# Side-chain swaps in a nanobody directed at a ThiamineS protein

The binder covers a patch of the ThiamineS protein from Methanococcales where β-strands meet two helical segments and their adjoining loops. This surface mixes hydrophobic and acidic side chains with exposed backbone. All structures and outcomes here are computed predictions, untested by experiment.

Target sequence: MDLTIKFFAKCREDFGEGLKISIDLDEVSILKLIEILENDYNLQLKEDFENGKIIVSKDFEIVSSNDVIDKNSEIGIYPPVSGG

Starting nanobody: DVQLVESGGGLVNPGGSLRLSCAASGRIDDVIAMGWFRQAPGKEREFVVAINVRGKTADAVSLEGRFTISRDNAKNTVYLQINSLRPEDTAVYYCASMLPGSPGSYNRPAAYSYWGQGTLVTVSS

Folding the sequences together gives this model.
């Protein structure tokens, strides 16, 4: 499946605008995607994801580690919103 | 040290196609990824596409699929196929190599340790 990975706000400064990638899987969990992005694409995201320092969306809807991607999708990566 | 030599640039008409080559030599056993970047006059260097040693590819979000990277492992050469050429594709195209321990993502020039001298692509307007 083909994914578009986009980074927003502080994450865009740290990781750039984004990447288009192909994953040779019919489905992938959000946690597995984060591992793939780190291991195969040199995107150091796993620690921040595990510590709640990044938020992930799939096609503009917030998702969590056990949610699944099973079709071509746009994945957004954001810092968490701080109160004021 | 890694030496990179780009070739295949030239003058082309809009709508045409071009295939660029990047031959790598020297201490290439440590290279983990190869990327193509471009720099138009007066602009910063822009990511186009990259391929790693496992064959995984990453494309620039903004370039809409007209650029395809491939690799010939026997020749230590990567290729950039550019289709449906437009005047805005006019730029010097650079090949770059990434070594282990790089702190950056494939789309960041700072992640790449060695660069070729570039090959000029001119698309007539």
């Amino acid at each position: 499946m083909d994914l578009t990975i986009k980074f927003f706000a502080k994450c865009r400064e740290d990781f750039g605008e984004g990447l288009k990638i192909s994953i040779d899987l019919d489905e992938v969990s959000i946690l597995k995607l984060i591992e793939i992005l780190e291991n195969d694409y040199n995107l150091q995201l796993k620690e921040d994801f595990e510590n709640g320092k990044i938020i992930v969306s799939k096609d503009f809807e917030i998702v969590s580690s056990n949610d699944v991607i099973d079709k071509n999708s746009e994945i957004g990566i954001y810092p968490p919103v701080s109160g004021g | 040290d890694v030496q990179l030599v780009e070739s295949g640039g030239g003058l082309v008409n809009p709508g045409g196609s071009l295939r660029l080559s990047c031959a790598a030599s020297g201490r290439i056993d440590d290279v983990i990824a190869m990327g193509w970047f471009r720099q138009a006059p007066g602009k910063e260097r822009e990511f186009v596409v990259a391929i790693n040693v496992r064959g995984k590819t990453a494309d620039a979000v903004s370039l809409e699929g007209r650029f395809t990277i491939s690799r010939d492992n026997a020749k230590n050469t990567v290729y950039l196929q550019i289709n449906s050429l437009r005047p805005e594709d006019t730029a010097v195209y650079y090949c770059a190599s990434m070594l282990p321990g790089s702190p950056g993502s494939y789309n960041r020039p700072a992640a790449y340790s060695y660069w070729g001298q570039g090959t000029l692509v001119t698309v007539s307007s």

Numbering is sequential along each chain and follows no antibody scheme. The nanobody binds mainly through its CDR2 and CDR3 loops in the starting model, helped by framework residues Phe47 and Val61. Each mutant is built on and compared with the best design so far, called the reference. Residues belong to the binder unless marked as the target's.

## 1. Positions 107 and 108

This CDR3 mutant has leucine in place of both Asn107 and Arg108. Asn107 hydrogen-bonds to the backbone of target Phe15 and Gly18, and Arg108 to that of target Glu13. Placed in the reference, the swaps shift predicted binding unfavorably.

Leu107 lies against target Gly16, Gly18 and Leu19, and Leu108 against target Phe15. Their hydrogen bonds are gone, as are Phe47's contact and Val61's backbone bond. In this loop setting, the new packing may not repay those losses.

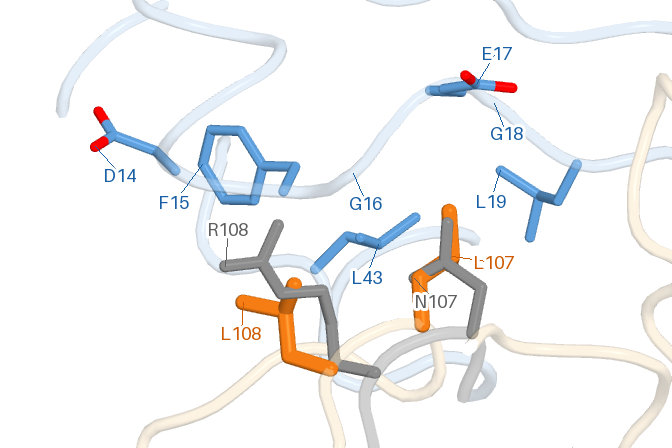
Leucines at 107 and 108 near target Phe15, Gly16, Gly18 and Leu19, with old side chains gray, new ones orange and target residues blue. Here and below, any dashes link polar atoms that lie close in one sampled model; the discussion ignores those that don't recur across predictions.

## 2. Positions 56 and 105

Arginine goes in place of Lys56, a CDR2 residue resting on target Tyr41, and valine in place of Ser105, which bonds to the backbone of target Phe15 and touches target Leu43. The computed effect on binding is strongly unfavorable.

Arg56 adds a salt bridge to target Asp40. Val105 keeps only nonpolar contacts, and Tyr106 leaves target Asn42. These changes do not readily explain so large a drop.

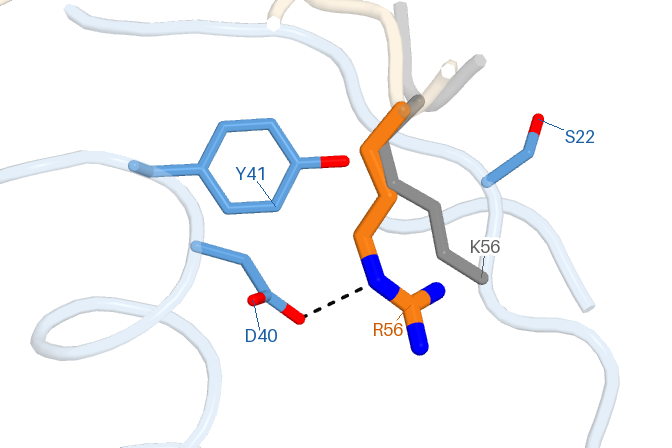
Arginine in place of Lys56, with target Ser22, Asp40 and Tyr41.

## 3. Positions 54 and 57

This CDR2 mutant has asparagine in place of Arg54, which forms a salt bridge with target Asp40, and lysine in place of Thr57, which only grazes the target. The pair appears to have little effect on predicted binding.

Asn54 makes no stable contact and Lys57 stays peripheral, suggesting that the salt bridge is dispensable here.

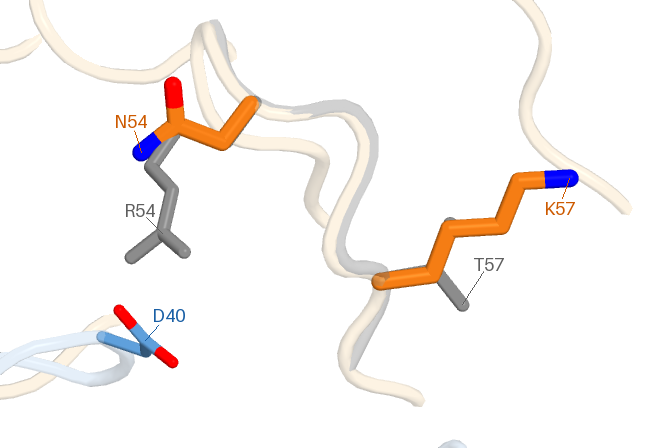
Asparagine at 54 and lysine at 57, with target Asp40.

## 4. Positions 54 and 107

Leucine goes in place of both Arg54, the partner of target Asp40, and Asn107, which bonds to the backbone of target Phe15 and Gly18. By the model's reckoning, this mutant is a far weaker binder than the reference.

No reliable binding pose emerges. Removing polar contacts from both loops at once may be too costly.

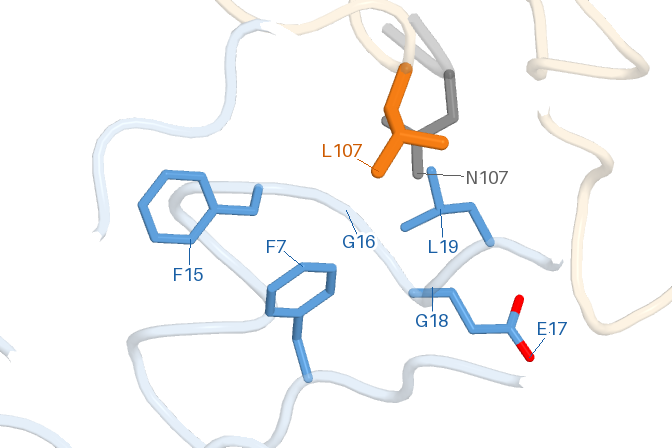
Leucine in place of Asn107, with target Phe15, Gly18 and Leu19.

## 5. Position 105

Leucine in place of Ser105 removes the hydroxyl from a residue bonded to the backbone of target Phe15. The swap leaves predicted binding about where it was.

Leu105 reaches target Phe7, Leu19 and Leu43, and this hydrophobic packing plausibly offsets the lost bond.

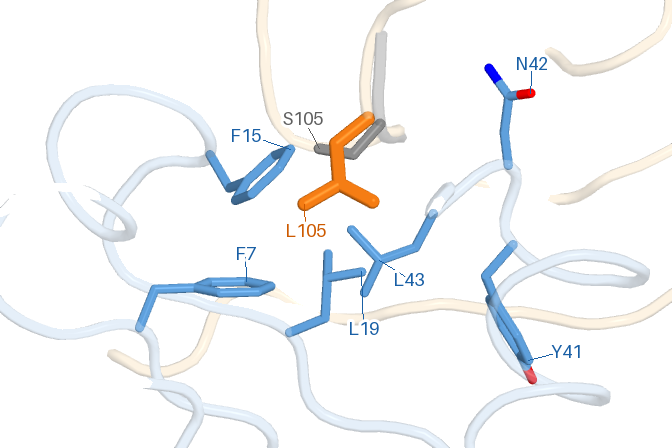
Leucine in place of Ser105, with target Phe7, Leu19 and Leu43.

## 6. Positions 54, 59, 104 and 107

This mutant has lysine in place of Arg54, asparagine in place of Asp59, serine in place of Gly104 and arginine in place of Asn107. The originals form polar contacts with target Asp40, Lys20, Asn42 and the Phe15–Gly18 turn, respectively. The predicted effect on binding is very unfavorable.

The model finds no dependable arrangement for the complex, so no single swap can be blamed.

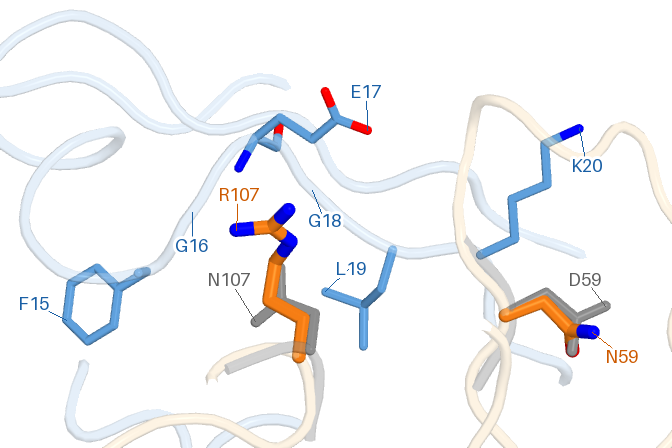
Asparagine at 59 and arginine at 107, with target Phe15 through Lys20.

## 7. Positions 104 and 108

Threonine goes in place of Gly104, whose backbone bonds to target Asn42, and histidine in place of Arg108, which bonds to the backbone of target Glu13. Together they appear to impair modelled binding.

Thr104 keeps its bond, while His108 merely brushes target Asp14. Either the contact given up without replacement or the loss of glycine's flexibility could be responsible.

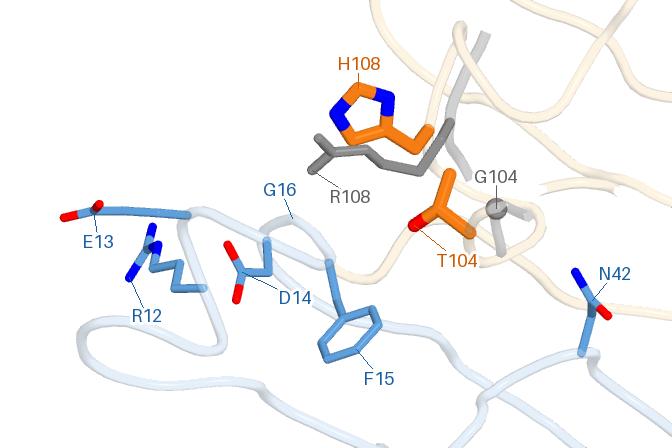
Threonine at 104 and histidine at 108, with target Glu13, Asp14 and Asn42.

## 8. Position 108

The single swap is leucine in place of Arg108, the partner of the target Glu13 backbone. The model rates this mutant a stronger binder, and it becomes the reference.

Leu108 settles on target Phe15 and Gly16, where nonpolar contact seems worth more than an exposed hydrogen bond. The comparison also points to Leu107 as the liability in mutant 1.

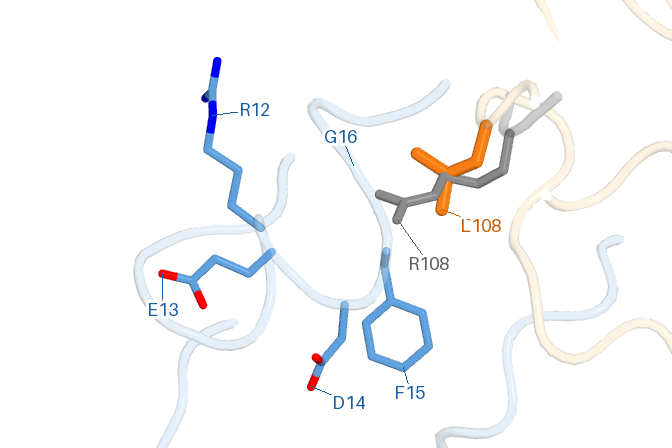
Leucine in place of Arg108, with target Glu13, Phe15 and Gly16.

## 9. Position 54

Lysine goes in place of Arg54, opposite target Asp40. In the reference, this swap leaves computed binding essentially unchanged.

Lys54 keeps the salt bridge, which either positive side chain apparently can supply. Arg54 stays.

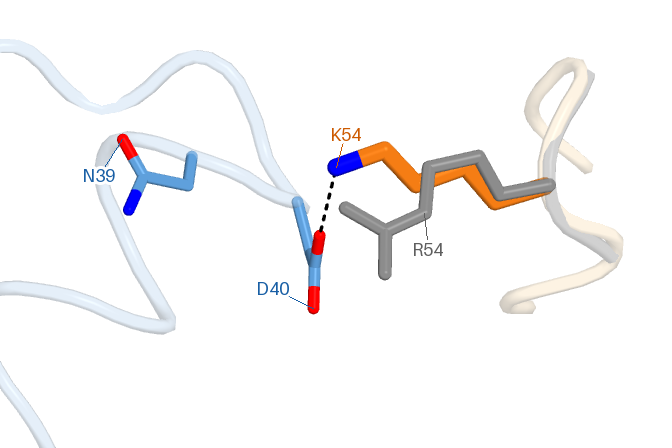
Lysine in place of Arg54, with target Asn39 and Asp40.

## 10. Position 52

Aspartate goes in place of Asn52, a CDR2 residue that hydrogen-bonds to the backbone of target Asp40. Its predicted effect on binding is sharply unfavorable.

Asp52 hardly meets that residue, and Lys56, Ser105 and Leu108 all lose some packing. Aspartate lacks the amide hydrogen-bond donor and brings negative charge near an acidic side chain, and both changes probably count against it.

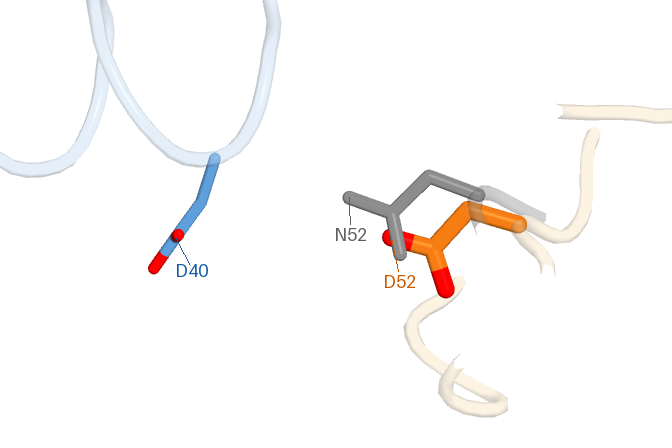
Aspartate in place of Asn52, with target Asp40.

## 11. Position 58

Methionine goes in place of Ala58, which sits in CDR2 against target Leu19 and Tyr41. The swap appears to impair predicted binding severely.

Met58 touches the same residues, but Tyr106 loses its bond to the backbone of target Asp40. The longer side chain probably crowds a space that alanine already fills.

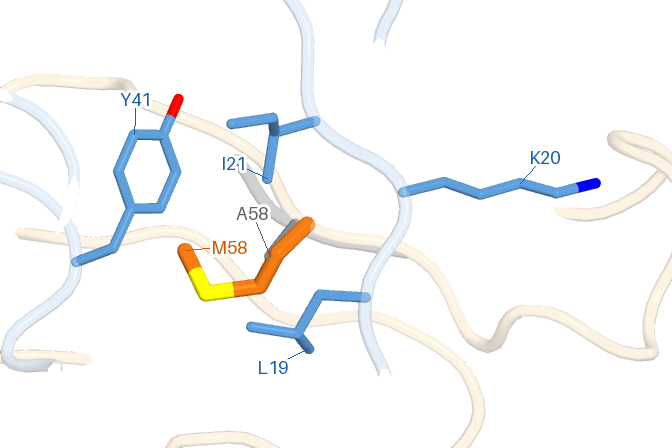
Methionine in place of Ala58, with target Leu19 and Tyr41.

## 12. Positions 106 and 107

This mutant has proline in place of Tyr106 and leucine in place of Asn107. Tyr106 bonds to the backbone of target Asp40 and touches target Tyr41 and Asn42; Asn107 bonds to the backbone of target Gly18 and touches target Leu19. The model predicts stronger binding, making this the new reference.

Pro106 retains the tyrosine's packing partners, and Leu107 spreads across target Phe15, Gly16, Gly18 and Leu19. Arg54 gains a bond to the backbone of target Asn39. Only Pro106 separates this design from mutant 1, so proline may shape the loop or free the room that Leu107 needs.

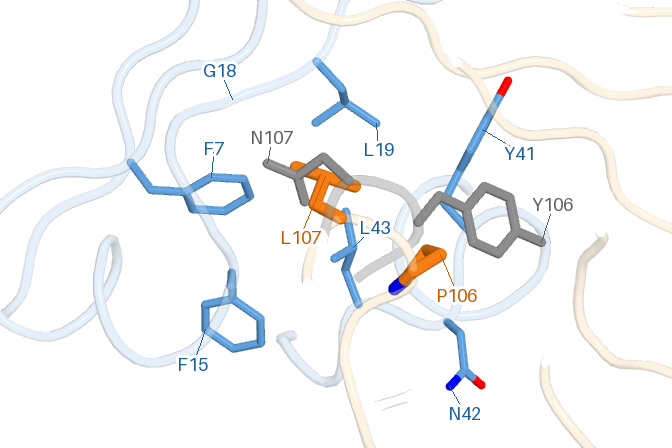
Proline at 106 and leucine at 107, with target Phe15, Leu19, Tyr41 and Asn42.

## 13. Position 57

Isoleucine goes in place of Thr57, whose backbone now bonds to target Tyr41. The swap leaves modelled binding near that of the reference, which is retained.

Ile57 preserves the bond, as expected for a contact that does not use the side chain.

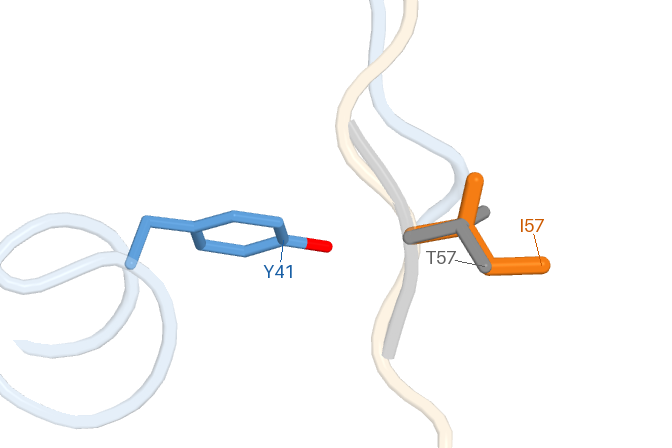
Isoleucine in place of Thr57, with target Tyr41.

## 14. Positions 33, 57, 98 and 100

This mutant has isoleucine in place of both Ala33 (CDR1) and Thr57, with leucine in place of Met98 and arginine in place of Pro100 (both CDR3). Thr57 bonds to target Tyr41 and Met98 touches target Asn42, while the others lack stable contacts. The computed effect on binding is favorable, and all four swaps enter the reference.

Ile33 now meets target Tyr41, Ile57 keeps its bond, Leu98 only skims target Asn42, and Arg100 stays clear. Pro106 also reaches target Leu43, and Leu107 reaches target Phe7. Fuller hydrophobic packing is a plausible cause, though no swap can be credited individually.

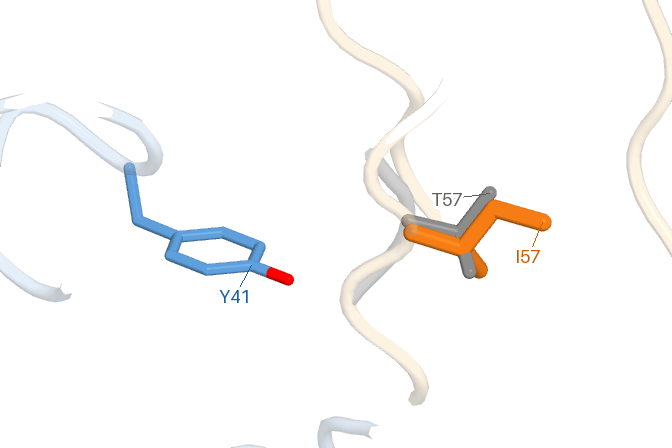
Isoleucine in place of Thr57, with target Tyr41.

## 15. Position 107

Phenylalanine goes in place of Leu107, which contacts target Phe7, Phe15, Gly16, Gly18 and Leu19. The swap appears to weaken predicted binding greatly.

Phe107 keeps those partners and adds target Leu43, but Pro106 loses target Asn42 and Leu108 loses target Gly16. The rigid ring probably displaces its neighbors in the loop.

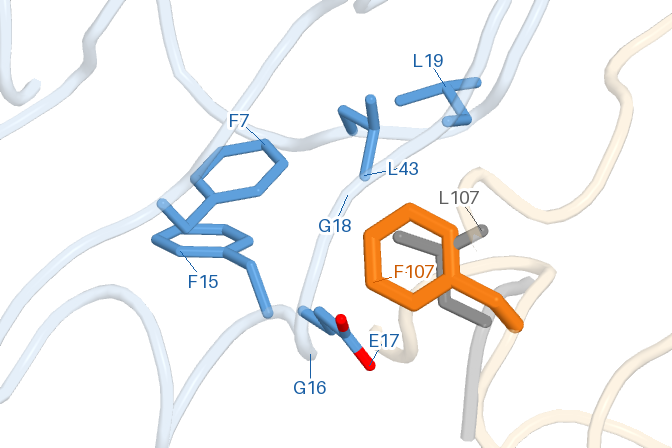
Phenylalanine in place of Leu107, with target Phe7, Phe15, Leu19 and Leu43.

## 16. Positions 56 and 107

Tyrosine goes in place of both Lys56, which lies on target Asp40 and Tyr41, and Leu107, which sits among target Phe7, Phe15 and Leu19. By the model's estimate, this mutant binds much more weakly than the reference.

Tyr56 extends to target Ile36, but Tyr107 loses both target phenylalanines. This fits a poor tolerance for rings at 107, although Tyr56 may contribute.

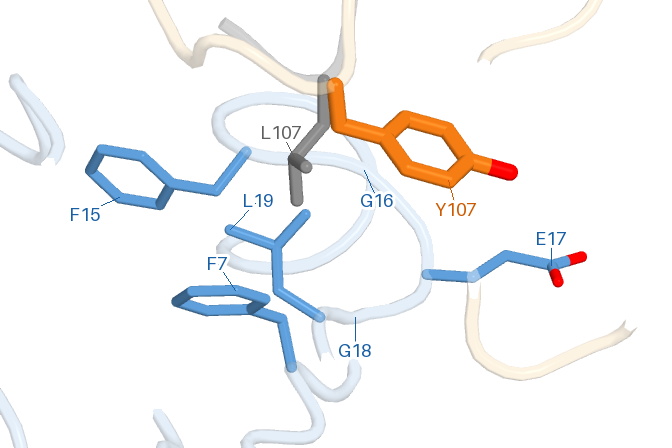
Tyrosine in place of Leu107, with target Phe7 and Phe15 through Leu19.

## 17. Positions 57, 104, 105 and 106

Tyrosine goes in place of Ile57, Gly104, Ser105 and Pro106. The first three hydrogen-bond to target Tyr41, Asn42 and Phe15, respectively, and Pro106 rests on target Tyr41 through Leu43. The swaps shift predicted binding steeply downward.

No trustworthy pose results. Consecutive bulky rings are probably incompatible with this closely fitted part of CDR3.

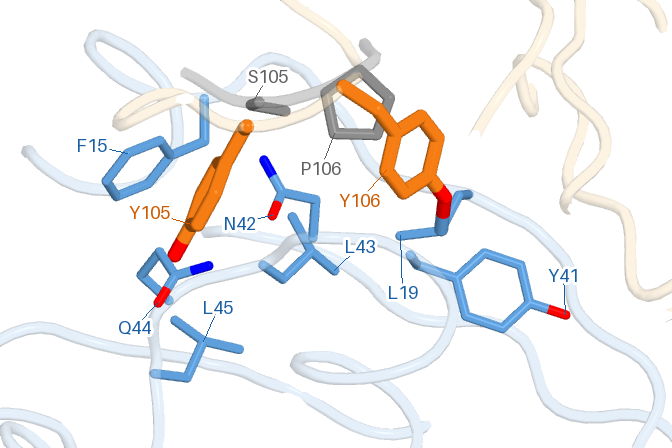
Tyrosines at 105 and 106, with target Phe15, Tyr41, Asn42 and Leu43.

## 18. Positions 33 and 107

This mutant has arginine in place of Ile33, which touches target Tyr41, and phenylalanine in place of Leu107, which spans target Phe7 and the Phe15–Leu19 turn. The modelled effect on binding is highly unfavorable.

Arg33 adds a bond to the backbone of target Asp40, but Phe107 moves toward target Tyr41 and Leu43. Ser102 and Gly104 lose their bonds to target Asn42. Phe107 is costly even alone, so the part played by Arg33 is unclear.

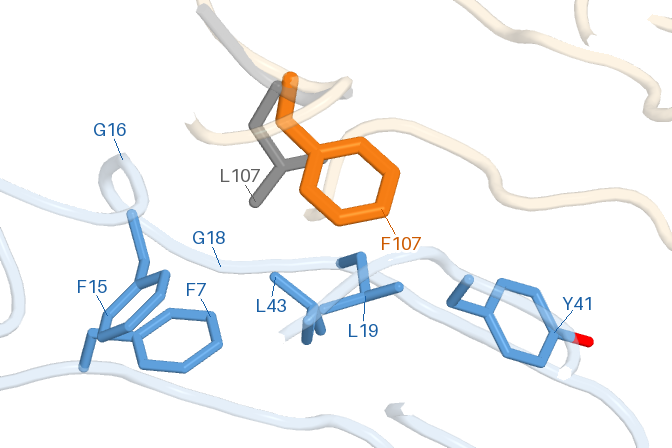
Phenylalanine in place of Leu107, with target Phe15, Leu19, Tyr41 and Leu43.

## 19. Positions 33, 54, 102 and 104

Proline goes in place of Ile33, valine in place of Arg54, glutamate in place of Ser102 and serine in place of Gly104. Ile33 touches target Tyr41, Arg54 engages target Asn39 and Asp40, and the other two bond through their backbones to target Asn42. The set appears to reduce predicted binding drastically.

Pro33 and Val54 lose stable contact, Glu102 scarcely reaches target Asn42, and only Ser104 keeps its bond. The combined losses along this stretch of the target are the likely cause.

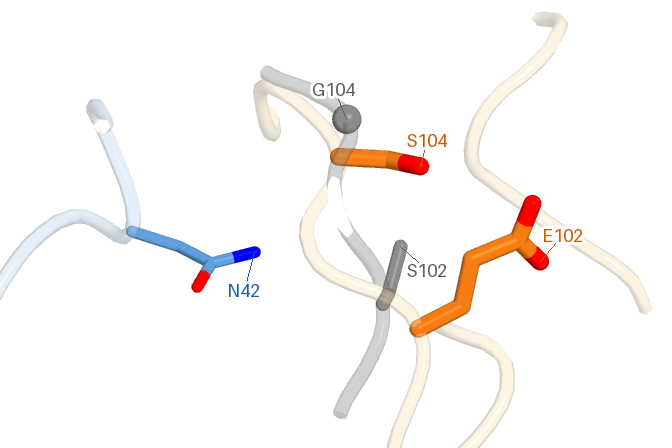
Glutamate at 102 and serine at 104, with target Asn42.

## The final design and what the predictions favor

Mutant 14 is the best design overall, with a confidently modelled interface and far better predicted binding than the start. It carries Ile33, Ile57, Leu98, Arg100, Pro106, Leu107 and Leu108.

Final nanobody: DVQLVESGGGLVNPGGSLRLSCAASGRIDDVIIMGWFRQAPGKEREFVVAINVRGKIADAVSLEGRFTISRDNAKNTVYLQINSLRPEDTAVYYCASLLRGSPGSPLLPAAYSYWGQGTLVTVSS

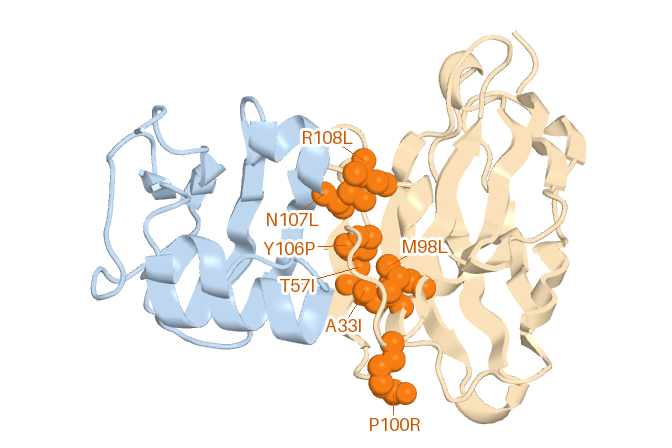
The final complex, with the target pale blue, the binder pale orange and side chains that differ from the start as orange spheres.

Over target Phe7, Phe15, Gly16, Gly18 and Leu19, the predictions favor aliphatic packing: leucine at binder position 108, and leucine at 107 when proline occupies 106. Around target Tyr41, they favor a small residue at 58 and, less certainly, isoleucine at 33 and lysine at 56.

Near target Asp40, the neutral donor Asn52 is favored, while position 54 accepts arginine or lysine and can forgo its salt bridge. Backbone hydrogen bonds from binder positions 57, 59, 102 and 104 to target Tyr41, Lys20 and Asn42 complete the interface. Position 57 tolerates varied side chains, and 105 accepts serine or leucine in the starting loop.

The predictions disfavor negative charge at 52, bulk at 58 and aromatic rings at 107. Every mutant that replaces Gly104 or puts an aliphatic residue at 54 also fares worse, though always alongside other swaps. An added contact is not enough by itself: the favored side chains fit this surface while leaving the surrounding loops seated.